User: The target is an SCP2 sterol-binding domain-containing protein from a Saprospiraceae bacterium.

Target sequence: MTVKEFLNNLPNRVEPEALAGKESLFHFEISGEDGGDYTVKIADNQIEVMDGLVGDAKCTVKAKSKNFLKVINGETKAMMAVMMGKVKISNLSEMMEFAKYLGF

Starting minibinder: SLEEEVVTKVKEASAEFLDAILARSKSKKVSDIAAEMALSMAKAETLGQASDVVNKYISLVVEAPGDERTKRLAERLGGSVKRLVKELE

Predicted complex (target, then binder):
Amino acid sequence: MTVKEFLNNLPNRVEPEALAGKESLFHFEISGEDGGDYTVKIADNQIEVMDGLVGDAKCTVKAKSKNFLKVINGETKAMMAVMMGKVKISNLSEMMEFAKYLGF
Amino acid sequence: SLEEEVVTKVKEASAEFLDAILARSKSKKVSDIAAEMALSMAKAETLGQASDVVNKYISLVVEAPGDERTKRLAERLGGSVKRLVKELE
Repeated sequence: MTVKEFLNNLPNRVEPEALAGKESLFHFEISGEDGGDYTVKIADNQIEVMDGLVGDAKCTVKAKSKNFLKVINGETKAMMAVMMGKVKISNLSEMMEFAKYLGF
Repeated sequence: SLEEEVVTKVKEASAEFLDAILARSKSKKVSDIAAEMALSMAKAETLGQASDVVNKYISLVVEAPGDERTKRLAERLGGSVKRLVKELE
């Protein structure tokens, strides 16, 4: 499973009712094999995923693709990856509020 | 180096602590404290820096309104870090 495949599936993982009243915008800057720049917008009871860095992000996630996938696949705990610098998060409070919707 | 290995062990213990308190608390106060601790710990390169982060944030968690389990977890982390520091002394 690639980073793009994982991110594009996020809208299918969340019930619309769980997103009621929630708004945020995340940038994912994933380097390495099968990486890329992505935007995940949470608004209007849905998650929209876009290629590239769109809009003004409340939180930016930076990681190498292999490190990102290790966290998503459960091979590395998210907090451990952050503390070791394997996943860099500009606004960890925002990430933690939305973590379950983003697969963290 | 031995110091780098101990610093890594302090970060591992801290991550386990944060995972545990976040699994049990929906408090925004606890969540904000955990986020600050994680970012501060990510910047720590020496044992002194890592130990200072632990001591600061377990004090904040103990002083915050919360349950006794969270306080016990903070005390356990503090004890674990003290033992790891003594391994270098």

Model: Every structure and outcome here comes from comparing computed models, with nothing measured.

User: What does alanine in place of Leu18 do in the binder's first helix?

Model: Leu18 rests against the target's Met79 and Met83. With alanine, predicted binding is improved, and this variant becomes the template for further mutations. Ala18 keeps only the Met79 contact, while the binder's Ala38 now reaches Met79 too. A smaller side chain may let the second helix settle closer to the target.

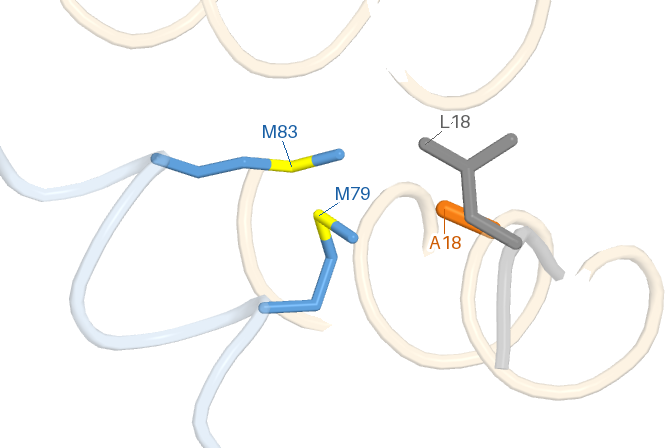
Alanine in place of Leu18 is shown with target Met79 and Met83, the old side chain in gray, the new in orange and target residues in blue. Each close-up shows one of several predicted models, with close polar atoms joined by dashes; only those that persist from model to model count as bonds in the text.

User: What about proline in place of Ala15 together with asparagine in place of Ala35?

Model: Ala15, in the first helix, touches target Met79 and Met80, and Ala35, in the second, touches target Leu92 and Met96. The pair is predicted to impair binding severely, so the template stays. No reliable bound arrangement emerges. Proline could distort the helix, and polar asparagine may suit its nonpolar neighbors poorly, but their effects cannot be separated.

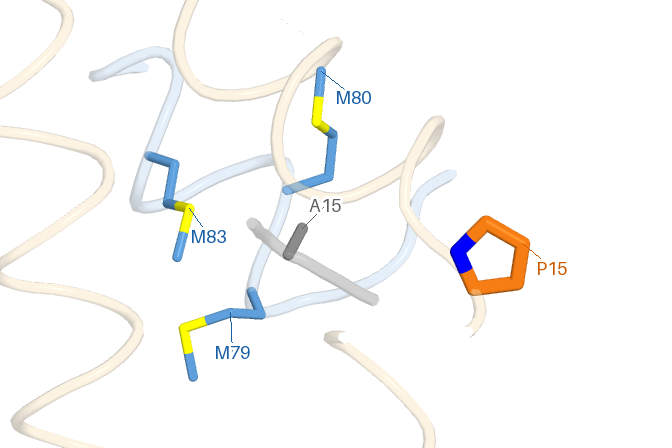
Proline in place of Ala15 is overlaid on the template's pose, with target Met79, Met80 and Met83.

User: How does the second helix take phenylalanine in place of Met37 and glycine in place of Ala38?

Model: Met37 has no consistent partner on the target, whereas Ala38 lies against target Met79 and Met83. This variant is a better predicted binder, and both mutations join the template. Phe37 meets Met83, Gly38 just grazes target Met79, Val82, Met83 and Leu92, and the binder's Ala35 gains contact with target Ser93. Aromatic rings pair well with methionine, and glycine may make room, though neither mutation can be credited alone.

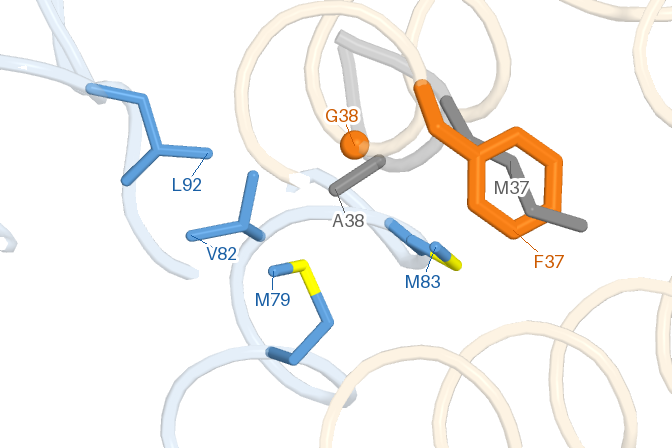
Phenylalanine in place of Met37 and glycine in place of Ala38 appear with target Met79, Val82, Met83 and Leu92.

User: And glutamine in place of Lys11, with methionine in place of Gly38?

Model: Lys11, in the first helix, hydrogen-bonds to the backbone of target Met83 and leans on Met83 and Met84. Gly38 has only those glancing contacts. Predicted binding is greatly reduced, and neither mutation is kept. The models cannot place the binder with confidence. Losing the hydrogen bond, crowding position 38, or both could be responsible.

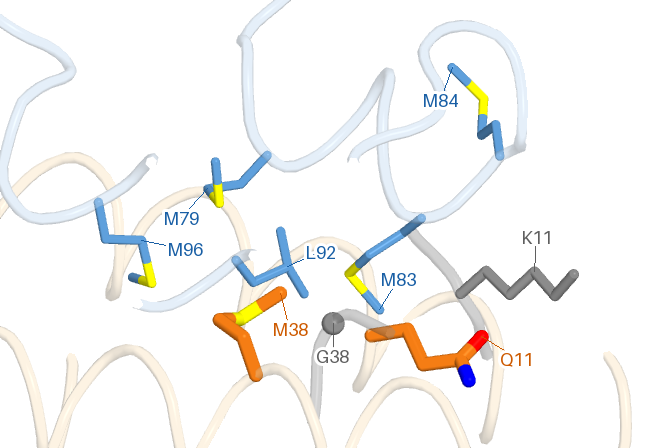
Glutamine in place of Lys11 and methionine in place of Gly38 are drawn with target Met79, Met83, Met84, Leu92 and Met96.

User: What happens with valine in place of Ala15?

Model: Ala15 sits against target Met79 and Met80. Valine makes a poorer predicted binder, so alanine stays. Val15 keeps both contacts and adds target Met83, but the binder's Lys11 stops packing against Met83 and its Ala35 loses target Ser93. The branched side chain may wedge the surfaces apart, gaining a local contact at the expense of others.

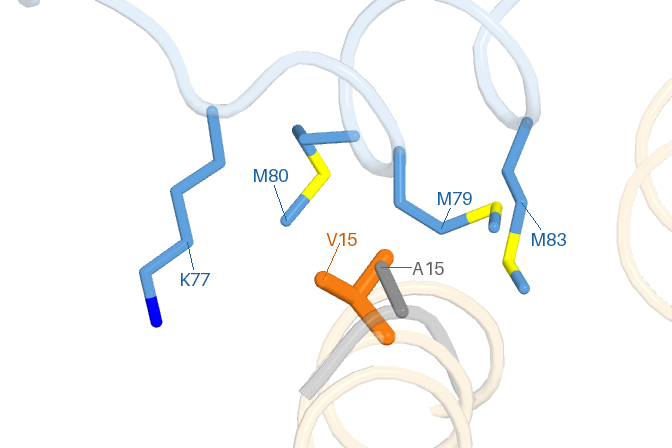
Valine in place of Ala15 is shown with target Lys77, Met79, Met80 and Met83.

User: What does leucine in place of Ala42 do?

Model: Ala42, in the second helix, touches target Met83. Leucine is predicted to impair binding heavily and is not carried forward. There is no dependable pose to inspect, but the space beside Met83 is plausibly too tight for leucine, however compatible the two are chemically.

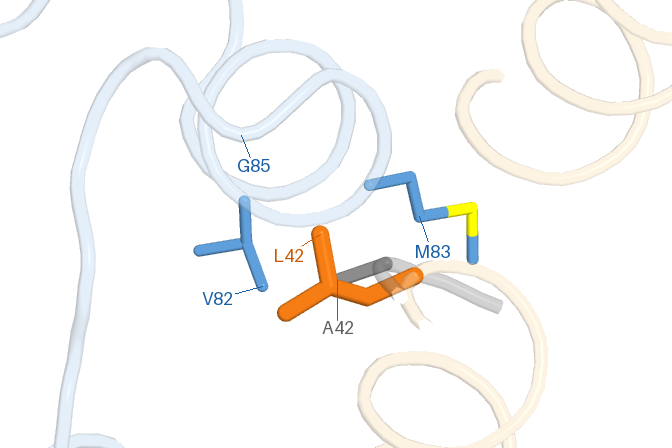
Leucine in place of Ala42 appears with target Val82, Met83 and Gly85.

User: How about phenylalanine in place of Ala18?

Model: Ala18 contacts target Met79. The variant is a much poorer predicted binder, and the template keeps alanine. Despite its size, Phe18 finds no lasting contact with the target. Since alanine also outperforms leucine here, bulk at this position probably obstructs a close fit.

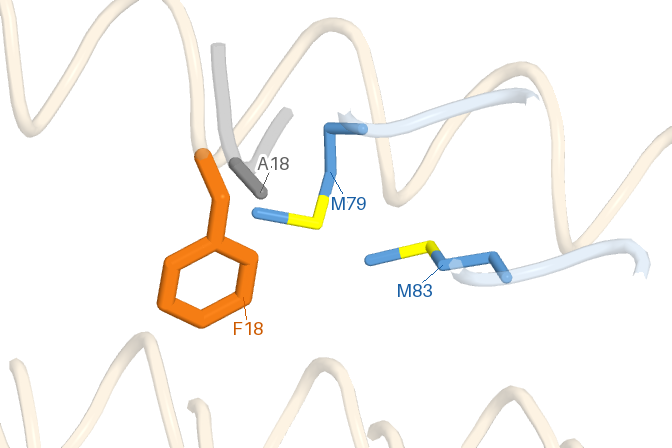
Phenylalanine in place of Ala18 is drawn with target Met79 and Met83.

User: And glycine in place of Ala42?

Model: This removes the methyl group that rests on target Met83. Predicted binding is essentially unchanged, and the template retains Ala42. Gly42 only brushes target Val82, Met83 and Gly85. Taken with the leucine result, this suggests that staying small matters more here than the methyl contact itself.

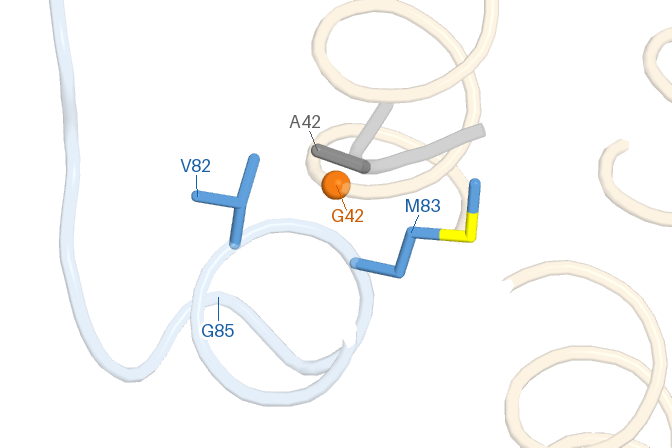
Glycine in place of Ala42 is shown with target Val82, Met83 and Gly85.

User: What comes of isoleucine in place of Ala35?

Model: Ala35 nestles against target Leu92, Ser93 and Met96. Predicted binding is reduced, so the mutation is dropped. Ile35 touches the same residues, but the hydrogen bond from binder Asp32 to target Ser93 disappears. The larger side chain may hold this stretch of helix too far away for that bond to form.

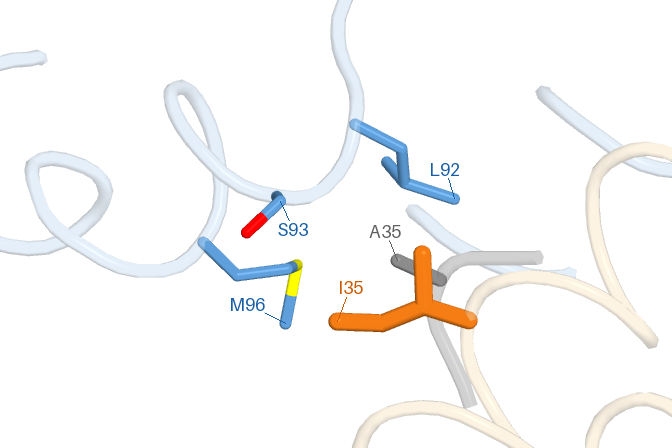
Isoleucine in place of Ala35 appears with target Leu92, Ser93 and Met96.

User: What if a variant has leucine in place of Ser14 and tyrosine in place of Ser31?

Model: Ser14, in the first helix, lies against target Met83, while Ser31, in the second, scarcely reaches target Met96. Together the mutations are predicted to impair binding greatly, and both serines stay. The binder's placement becomes uncertain. Either larger side chain could crowd the interface, and this pair does not show which matters.

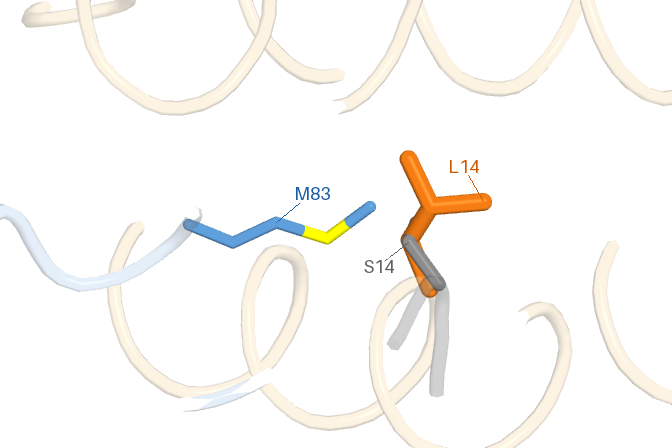
Leucine in place of Ser14 is drawn with target Met83.

User: How does histidine in place of Ala35 fare?

Model: Ala35's partners are target Leu92, Ser93 and Met96. Histidine gives a far poorer predicted binder and is set aside. His35 holds on to Met96 alone. The binder also loses Leu22's contact with Met96, Asp32's hydrogen bond to Ser93 and Ala42's contact with target Met83. As with isoleucine, size is the likely problem, and such scattered losses suggest that the whole binder shifts.

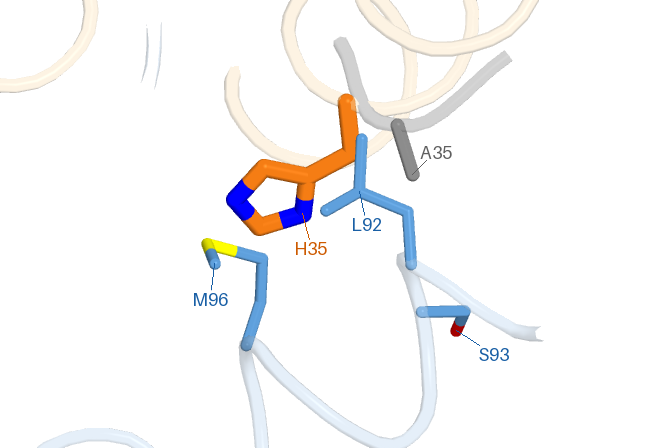
Histidine in place of Ala35 is shown with target Leu92, Ser93 and Met96.

User: What about tyrosine in place of Ser14?

Model: Ser14 adjoins target Met83. Predicted binding is sharply reduced, leaving the template as it is. No trustworthy complex is modelled. This time position 14 changes alone, and it seems to lack room for a large ring, which also fits the earlier variant containing leucine there.

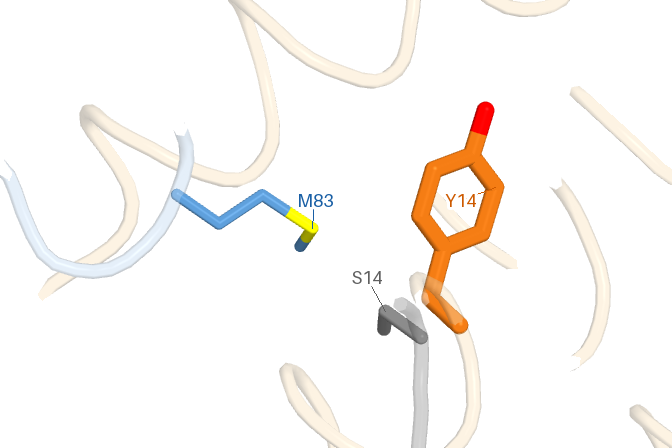
Tyrosine in place of Ser14 appears with target Met83.

User: And glutamate in place of Ala42?

Model: Ala42 offers target Met83 a small nonpolar surface. Glutamate is predicted to impair binding severely and is not adopted. The models settle on no convincing pose. Burying a charge could be costly, although the leucine variant suggests that size alone may be enough.

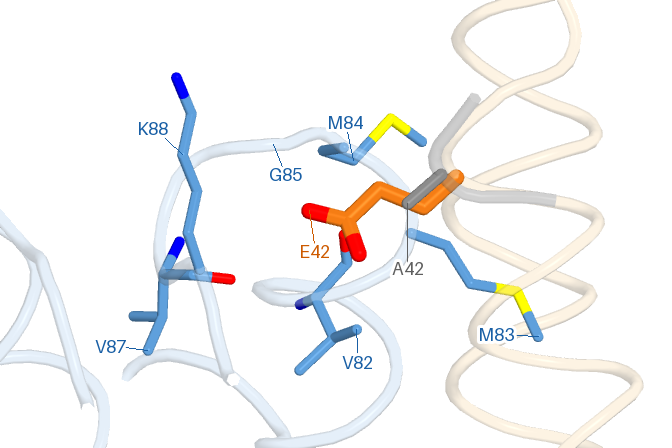
Glutamate in place of Ala42 is overlaid on the template's pose, with target Val82, Met83, Met84, Gly85, Val87 and Lys88.

User: What follows from valine in place of Leu22 plus tryptophan in place of Met41?

Model: Leu22, in the first helix, touches target Met96, and Met41, in the second, touches target Met83. The result is a much poorer predicted binder, so neither mutation is retained. Its contacts cannot be read reliably. Valine may fall short of Met96, or rigid tryptophan may not fit where flexible methionine does.

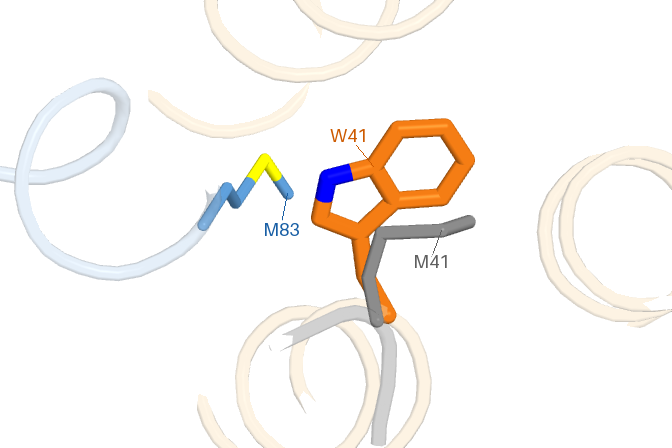
Tryptophan in place of Met41 is drawn with target Met83.

User: How about asparagine in place of Asp32 with threonine in place of Ala42?

Model: Asp32, in the second helix, hydrogen-bonds to target Ser93, and Ala42 meets target Met83. Predicted binding is strongly reduced, and the template stands. How this variant would sit is unresolved. Threonine fits the pattern of larger residues faring badly at position 42, but neutral asparagine might also weaken the hydrogen bond.

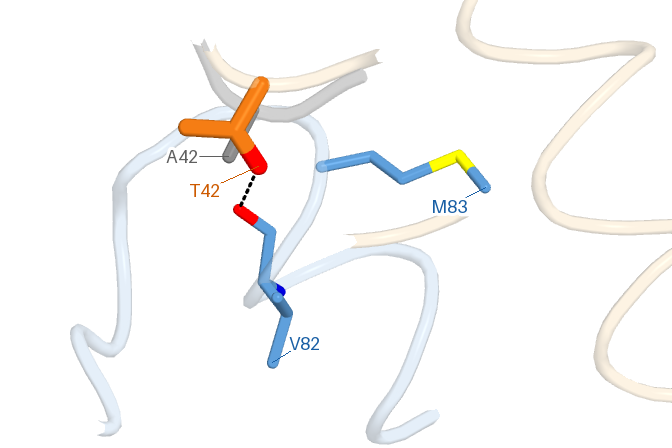
Threonine in place of Ala42 is shown with target Val82 and Met83.

User: What does leucine in place of Ala34 do?

Model: Ala34, in the second helix, makes only faint contact with target Met79. Leucine is predicted to improve binding, and this variant becomes the template. Leu34 merely skims target Met79 and Met96, so the contacts do not really explain the gain.

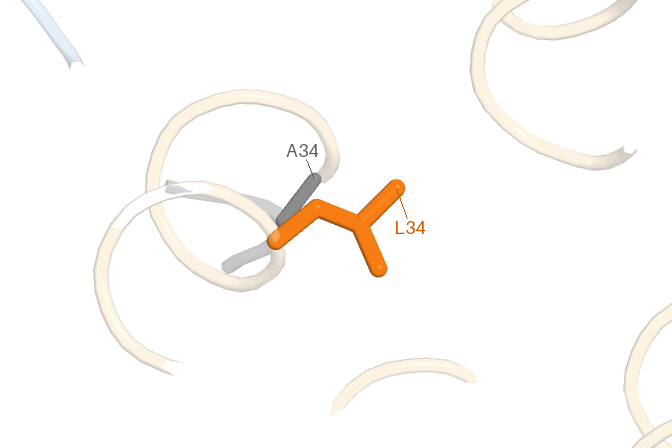
Leucine in place of Ala34 is shown on the binder, with no target residue near enough to draw.

User: Which design is best overall?

Model: It combines alanine in place of Leu18, leucine in place of Ala34, phenylalanine in place of Met37 and glycine in place of Ala38. It is a far better predicted binder than the starting design, and its interface is modelled with confidence.

Final sequence: SLEEEVVTKVKEASAEFADAILARSKSKKVSDILAEFGLSMAKAETLGQASDVVNKYISLVVEAPGDERTKRLAERLGGSVKRLVKELE

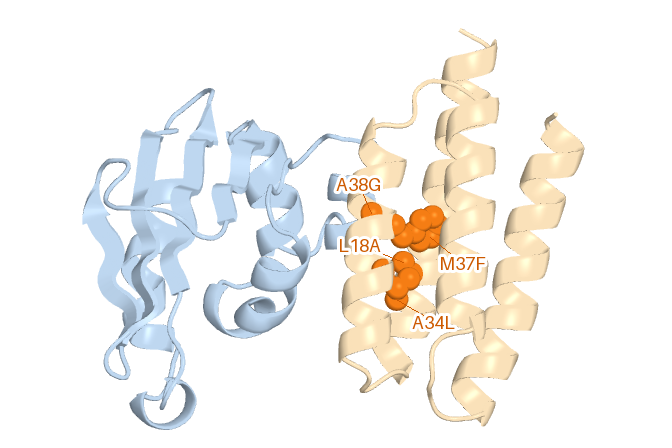
The whole final complex has the target in pale blue and the binder in pale orange, with side chains that differ from the start as orange spheres.

User: What does this target want from a binder?

Model: The predictions favor two helices fitted closely against a largely nonpolar, methionine-rich surface. Target Met83 is the center, surrounded by the binder's Lys11, Ser14, Phe37, Met41 and Ala42, with Lys11 also hydrogen-bonding to its backbone. The binder's Thr8, Glu12, Ala15 and Ala18 cover target Met79, Met80 and Met84 between them. On the neighboring target helix, binder Ala35 and Leu39 meet Leu92, Ala35 also touches Ser93 and Met96, and binder Asp32 hydrogen-bonds to Ser93.

Small side chains are favored where the binder seems to approach most closely: serine at 14, alanine at 15, 18 and 35, and alanine or glycine at 42. Larger nonpolar ones have a place nearby, with leucine at 34, methionine retained at 41 and phenylalanine at 37, the last supported only in combination with glycine at 38. Keeping Lys11 and Asp32 for their hydrogen bonds looks prudent, although neither is mutated alone.

The predictions argue against bulk at the small positions, whether aliphatic, aromatic or charged. A larger side chain there can keep or even add contacts of its own while costing packing or a hydrogen bond elsewhere in the interface.